A histidine on a helix of the target, an actinomycete TetR/AcrR family transcriptional regulator with a C-terminal ligand-binding domain, sits amid the site that this nanobody is modelled to cover.

Target sequence: MNADAAPSPRPRRGRRRDESKDVAALEAALKLLATEGLAGFSMDRVAAAAGISKVTMYTRWPSKTELIGAALNHLQVDHVPAPTGNVRDDLVAHLEAMRVQYEESGGMGIVGNCLADEPSSGELLAIVRRSTLLPRRAHFAQVLHAGIGRGELSPDLDVERATSMLVGQLYADHLAGLEVCPGWAEAVVDGALAGLAPRA

Starting nanobody: QVQLQESGGGLVQAGGSLRLSCAASGSISSISSMGWYRQAPGKQRELVAVIYYDFGLYADSVKGRFTISRDNAKNTVYLQMDSLRPEDTAVYYCNAFVSGRRNSQYWGQGTQVTVSS

Co-folded model of the target and the binder:
């Protein structure tokens, strides 16, 4: 295995550190995580699914852990909707973006496999938590904190609980087999904020 | 009861740097996030940065210039402010969210940052 191509810094060369093949490998890795979890995940299977050589793949990602991390980072959970300055609208936009990303990436399958792996290892959950779950919660927390600072939300709001109610609804509704219809994100946000409003 | 103490404010020339600290004391069961807000005279208080666990997030106006970090062993959050501009002049307030049943938010008394042109 050749780990590094220090002499080929030329992304513009026909060397084609083909960005489309890099993306194909990351998307294949996400799909394998979603459908088979860590137990079915191997560098060879990703290479085959993406149509790249094992040598090329190990040059880009020297280990399984590095490939999994890169694949999760490819989800770009930090690419969030532009803030409007209205807490409700911003929470709705964030929650809808989360829903779409889960649909596109097989996010429910990845979470399910994290839970299945946890009794024996917990390795997959640790990676997914750091790479996606906690950063996503941080973005919701940022919106809530901004609203508190602007006086739109009570300073008594339990930010951690509000965040859990917001992101948790997607999982709960999926497990119950409920369809996510138009207006779903608005209803979730309105319910969470109303349910955590301080009593008079 | 949680008490927050800011320090590190002061007067600095444009382009300079300051490092703010906010230490939390008192009965703390857990702090899930801490943040820095600022309020210029006649303006609304605005969120500058928040740290949730180890993930720092920033207002667009300070992104790339400010860095938030925390030392969980000391229950302290820091705001490193580089490339300061006159429009960064404000009273900076530390805030902490402590998970619990009541009064989940705590505020510091504020520290003045003045950036001269």
């Amino acid at each position: 295995m050749n780990a590094d191509a220090a002499p080929s810094p030329r992304p513009r060369r026909g060397r084609r550190r083909d960005e489309s093949k890099d993306v194909a490998a990351l998307e294949a890795a996400l799909k394998l995580l979603a459908t088979e979890g860590l137990a079915g995940f191997s560098m060879d299977r990703v290479a085959a699914a993406a149509g790249i050589s094992k040598v090329t793949m190990y040059t880009r990602w020297p280990s399984k852990t590095e490939l999994i991390g890169a694949a999760l980072n490819h989800l770009q959970v930090d690419h969030v909707p532009a803030p409007t300055g209205n807490v409700r609208d911003d929470l709705v936009a964030h929650l809808e973006a989360m829903r779409v990303q889960y649909e596109e990436s097989g996010g429910m399958g990845i979470v399910g496999n994290c839970l299945a792996d946890e009794p024996s290892s917990g390795e997959l959950l640790a990676i997914v938590r750091r790479s996606t779950l906690l950063p996503r919660r941080a973005h919701f927390a940022q919106v809530l904190h901004a609203g508190i600072g602007r006086g739109e939300l009570s300073p008594d709001l339990d930010v951690e609980r509000a965040t859990s109610m917001l992101v948790g609804q997607l999982y709960a509704d999926h497990l119950a087999g409920l369809e996510v219809c138009p207006g779903w994100a608005e209803a979730v946000v309105d319910g969470a904020l109303a349910g955590l409003a301080p009593r008079a | 009861q949680v008490q927050l103490q800011e320090s590190g404010g002061g007067l600095v020339q444009a382009g300079g740097s300051l490092r703010l600290s906010c230490a939390a004391s008192g009965s703390i069961s857990s702090i899930s996030s801490m943040g820095w807000y600022r309020q210029a005279p006649g303006k609304q208080r605005e969120l500058v940065a928040v740290i949730y666990y180890d993930f720092g997030l920033y207002a667009d106006s300070v992104k790339g210039r400010f860095t938030i970090s925390r030392d969980n062993a000391k229950n302290t959050v820091y705001l490193q402010m580089d490339s300061l501009r006159p429009e960064d002049t404000a009273v900076y307030y530390c805030n902490a969210f402590v998970s619990g049943r009541r009064n989940s938010q705590y505020w510091g008394q504020g520290t003045q940052v003045t950036v001269s042109s």

All structures and outcomes here are computer predictions, not measurements. Numbering runs sequentially along each chain rather than by an antibody scheme, making the target's histidine His145. Every mutation is in the nanobody and is made on the incumbent, the best design so far.

## Position 105

CDR3's Gln105 only grazes the target's Ile148, Pro155, Leu157 and Val159. What does Q105N do?

Predicted binding is stronger, and this design becomes the incumbent. Asn105 hydrogen bonds to the target backbone at Pro155 and Leu157 and rests against Pro155 and Asp156, while the binder's Trp107 meets Ile148. The shorter amide probably sits at a better distance from this loop.

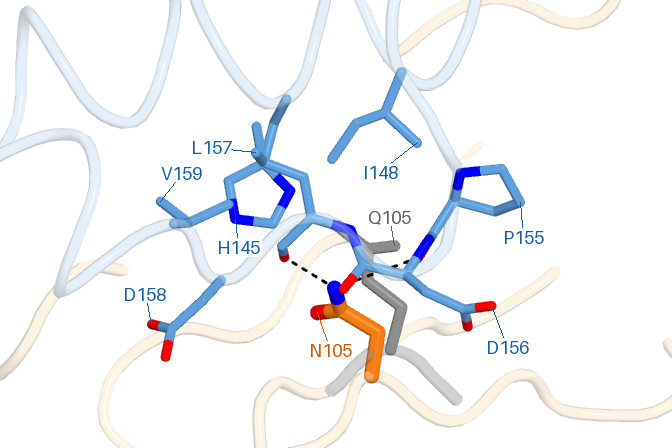
Q105N near target Pro155, Asp156 and Leu157, with the old side chain gray, the new one orange and target residues blue. Dashes in these pictures mark polar contacts in a single prediction; only those that persist from model to model count as bonds in the text.

## Positions 33 and 50

CDR1's Ser33 hydrogen bonds to target His145, and CDR2's Val50 lies against Gln142 and His145. How does S33F+V50T fare?

It ranks worse and is dropped. Phe33 touches Ala141 and His145 without the hydrogen bond, Thr50 hardly reaches Gln142, and the binder's Tyr53 and Tyr58 lose hydrogen bonds. Either added bulk at 33 or added polarity at 50 could be responsible.

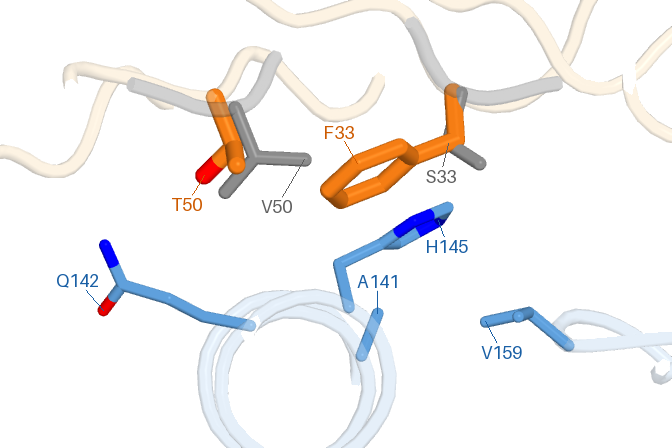
S33F+V50T beside target Ala141, Gln142 and His145.

## Position 58

Tyr58 in CDR2 hydrogen bonds through its backbone to target Gln142. Does Y58F matter?

The ranking is about the same, so the incumbent stays. The backbone bond persists, and the binder's Gln44 gains contact with target Arg150. The hydroxyl appears dispensable.

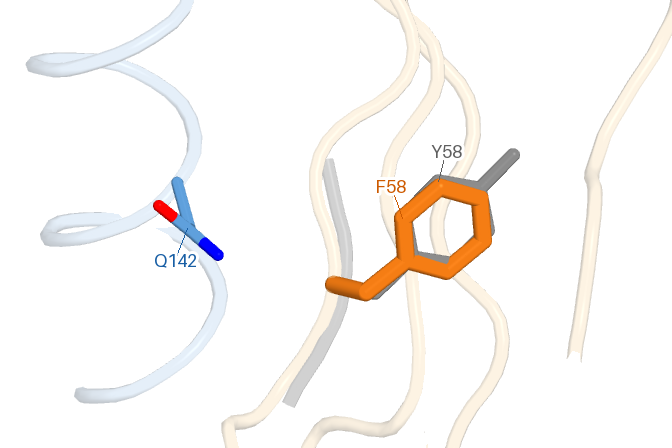
Y58F with target Gln142.

## Positions 33 and 52

CDR2's Tyr52 hydrogen bonds to target Arg137 and Glu160 and nestles against Ala138 and Ala141, while Ser33 bonds to His145. What follows from S33P+Y52R?

Predicted affinity falls sharply, and neither mutation is kept. The nanobody cannot be placed reliably, so its contacts are unknown. Proline lacks serine's hydroxyl and arginine might be repelled by Arg137, but their effects cannot be separated.

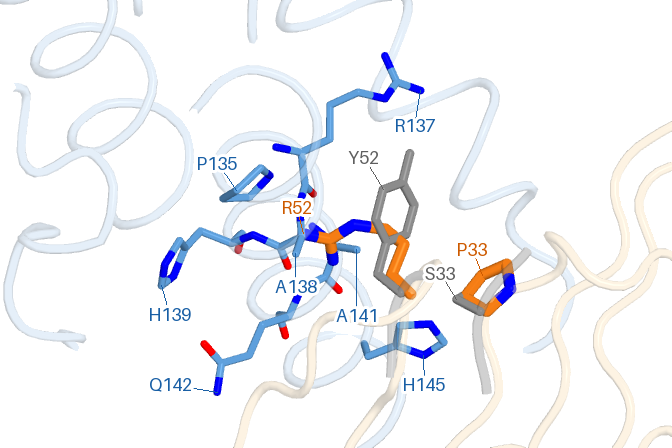
S33P+Y52R laid onto the incumbent's pose, near target Arg137, Ala141 and His145.

## Position 52

Tyr52 bridges the target's Arg137 and Glu160. What happens when Y52F removes only its hydroxyl?

The design is a far poorer predicted binder, and tyrosine stays. The pose shifts: Phe52 lies against Ala141, Gln142 and His145, and the binder's Ser33 and Tyr37 lose their hydrogen bonds to His145. The hydroxyl's bonds to the charged pair likely hold the wider interface in register.

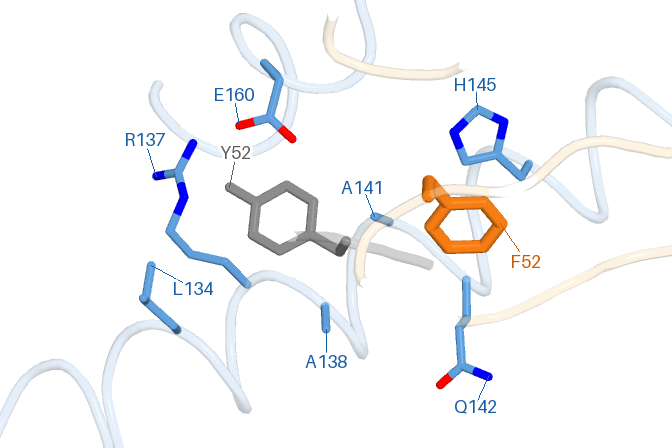
Y52F among target Arg137, Ala141, His145 and Glu160.

## Position 58 again

Tyr58 holds target Gln142 by a backbone hydrogen bond. What comes of removing its ring with Y58S?

This design ranks better and takes over as incumbent. Ser58 keeps the same bond, while the binder's Trp107 loses contact with target Ile148. These contacts do not explain the gain.

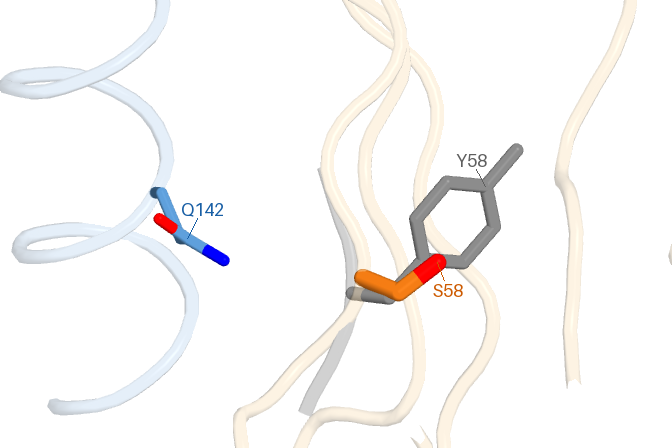
Y58S next to target Gln142.

## Positions 52 and 99

Tyr52 bonds to target Arg137 and Glu160, and CDR3's Ser99 also touches Glu160. Where does Y52K+S99F rank?

It ranks far worse and is discarded, with no dependable pose to inspect. Losing tyrosine's hydrogen bonds could suffice, judging from Y52F, though a bulky Phe99 may contribute.

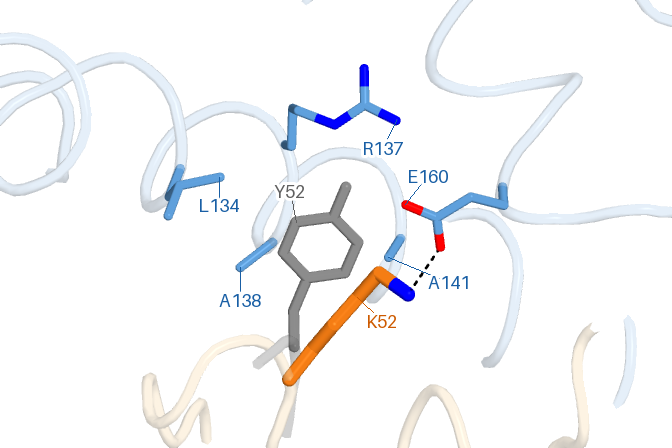
Y52K near target Arg137, Ala138 and Glu160.

## Position 33

Ser33 offers target His145 a neutral hydrogen-bonding partner. What is the effect of a charged one, through S33D?

Predicted binding is essentially unchanged, and serine remains. Asp33 keeps the bond and touches Val159, while contacts around the target's Pro155 loop rearrange. Repulsion from nearby target Glu160 may offset any benefit.

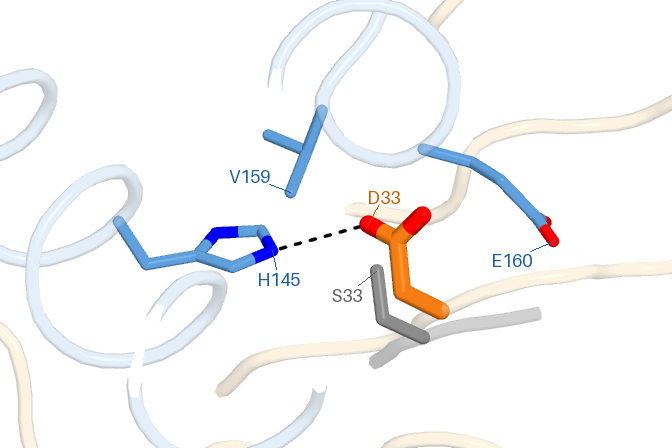
S33D with target His145, Val159 and Glu160.

## Positions 50 and 53

Within CDR2, Val50 sits against target Gln142 and His145, and Tyr53 now just brushes Leu134 and Glu160. What does V50I+Y53T bring?

Predicted binding is much weaker, so the incumbent stands. No trustworthy pose emerges. Isoleucine might crowd the helix, or threonine might be too short to stand in for tyrosine, but neither is tested alone.

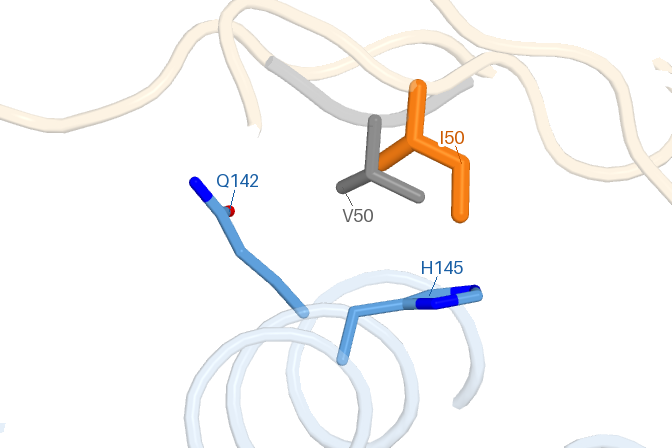
V50I beside target Gln142 and His145.

## Another look at position 58

Ser58 makes the backbone bond to target Gln142. Does lengthening its side chain with S58Q change anything?

The design ranks about level and is not adopted. The bond survives, and the binder's Asn103 picks up contact with target Asp158. Since glutamine does about as well as serine, small size alone is unlikely to explain the earlier gain.

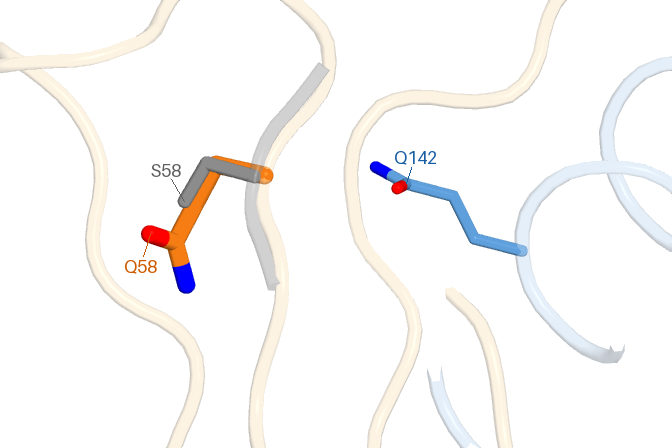
S58Q alongside target Gln142.

## Positions 54 and 97

CDR2's Asp54 has no lasting contact with the target, while CDR3's Phe97 leans on target Asp158 and Val159. How does D54E+F97M compare?

Predicted affinity rises, and both mutations carry forward. Glu54 still has no regular partner, and Met97 touches the same pair as before. The binder's Trp107 gains contact with Ile148 and Pro155 as Asn105 stops resting on Pro155. Flexible methionine may let this edge settle, but neither mutation can be credited alone.

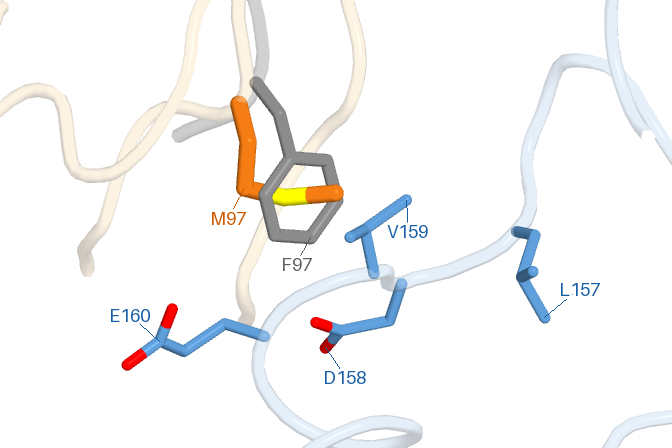
F97M near target Asp158 and Val159.

## Positions 52 and 57

Tyr52 links target Arg137 and Glu160, and CDR2's Leu57 covers Ala138, His139 and Gln142. What results from Y52N+L57N?

This is a much poorer predicted binder and is set aside. Asn52 touches only Ala138 and Asn57 only Gln142, although the binder's Tyr53 gains a bond to Arg137. The short amides probably supply neither the reach nor the nonpolar surface of the originals.

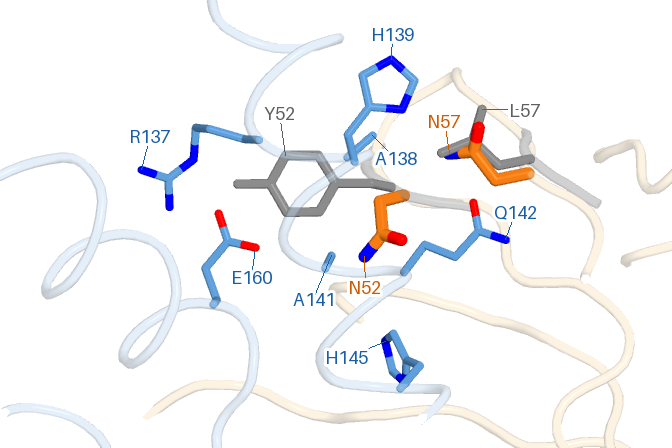
Y52N+L57N with target Arg137, Ala138, Gln142 and Glu160.

## Position 57

Leu57 spans the target's Ala138, His139 and Gln142. How does the shorter side chain of L57V perform?

Predicted affinity falls, so leucine is retained. Val57 reaches the same residues, but hydrogen bonds from the binder's Tyr53 to Glu160 and Ser58 to Gln142 disappear. Leucine's length may help seat CDR2 along the helix.

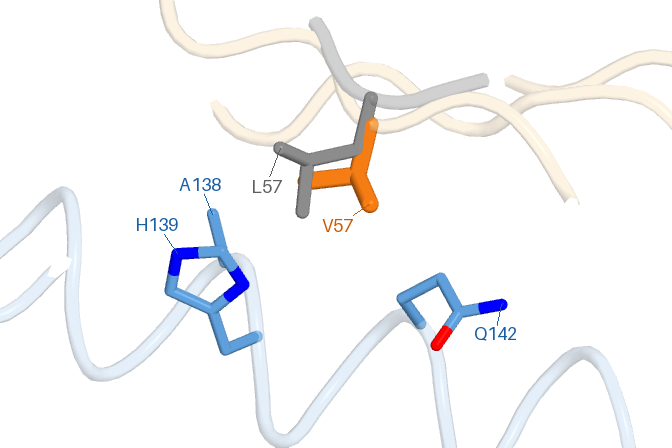
L57V against target Ala138, His139 and Gln142.

## Position 55

CDR2's Phe55 rests on target Arg130, Leu134 and Pro135. What does trading its ring for a branched chain in F55I do?

Predicted affinity holds steady, and the incumbent remains. Ile55 keeps Leu134 and Pro135 and exchanges Arg130 for Ala138. This largely nonpolar patch seems to accept either hydrophobic shape.

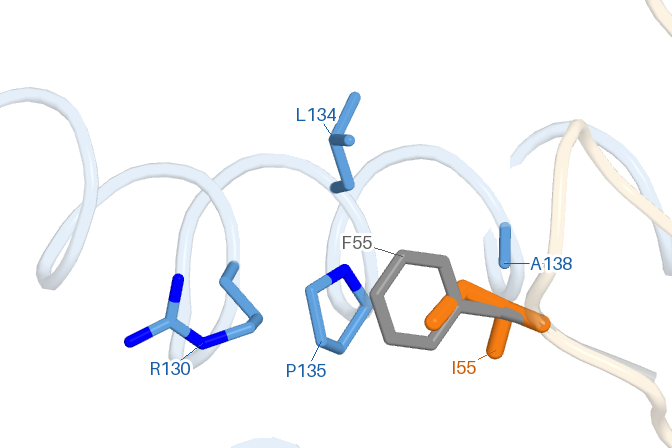
F55I by target Arg130, Leu134, Pro135 and Ala138.

## Position 33 again

Ser33 still bonds to target His145. How does S33D fare with Glu54 and Met97 now in the binder?

There is again little difference in rank, and serine stays. Asp33 preserves the bond but lies near the like charge of target Glu160, apparently for no net benefit.

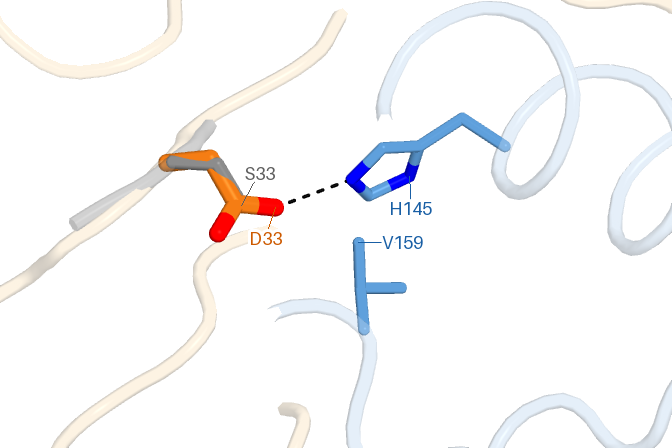
S33D near target His145 and Val159.

## What the target favors

The best design carries D54E+Y58S+F97M+Q105N. It ranks far better than the start, and its interface is predicted with confidence.

Final nanobody: QVQLQESGGGLVQAGGSLRLSCAASGSISSISSMGWYRQAPGKQRELVAVIYYEFGLSADSVKGRFTISRDNAKNTVYLQMDSLRPEDTAVYYCNAMVSGRRNSNYWGQGTQVTVSS

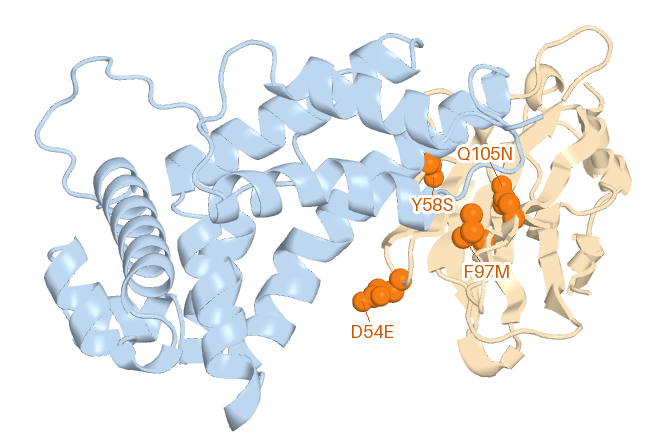
The final complex, with the target pale blue, the binder pale orange and the mutated side chains as orange spheres.

The predictions favor tyrosine at binder position 52 most clearly, with its hydroxyl bridging target Arg137 and Glu160. Around target His145, they favor keeping a small hydrogen-bonding residue at 33, along with Val50 and the untested framework contacts Tyr37 and Leu47. Further along the helix, position 57 prefers leucine to valine, while 55 accepts phenylalanine or isoleucine.

At the target's Pro155 loop, predicted binding benefits from a short amide at 105, and methionine at 97 is favored together with glutamate at 54. Position 58 bonds through its backbone and does best with polar, nonaromatic serine or glutamine. The predictions argue against replacing Tyr52, shortening Leu57, or making the paired mutations S33F+V50T and V50I+Y53T.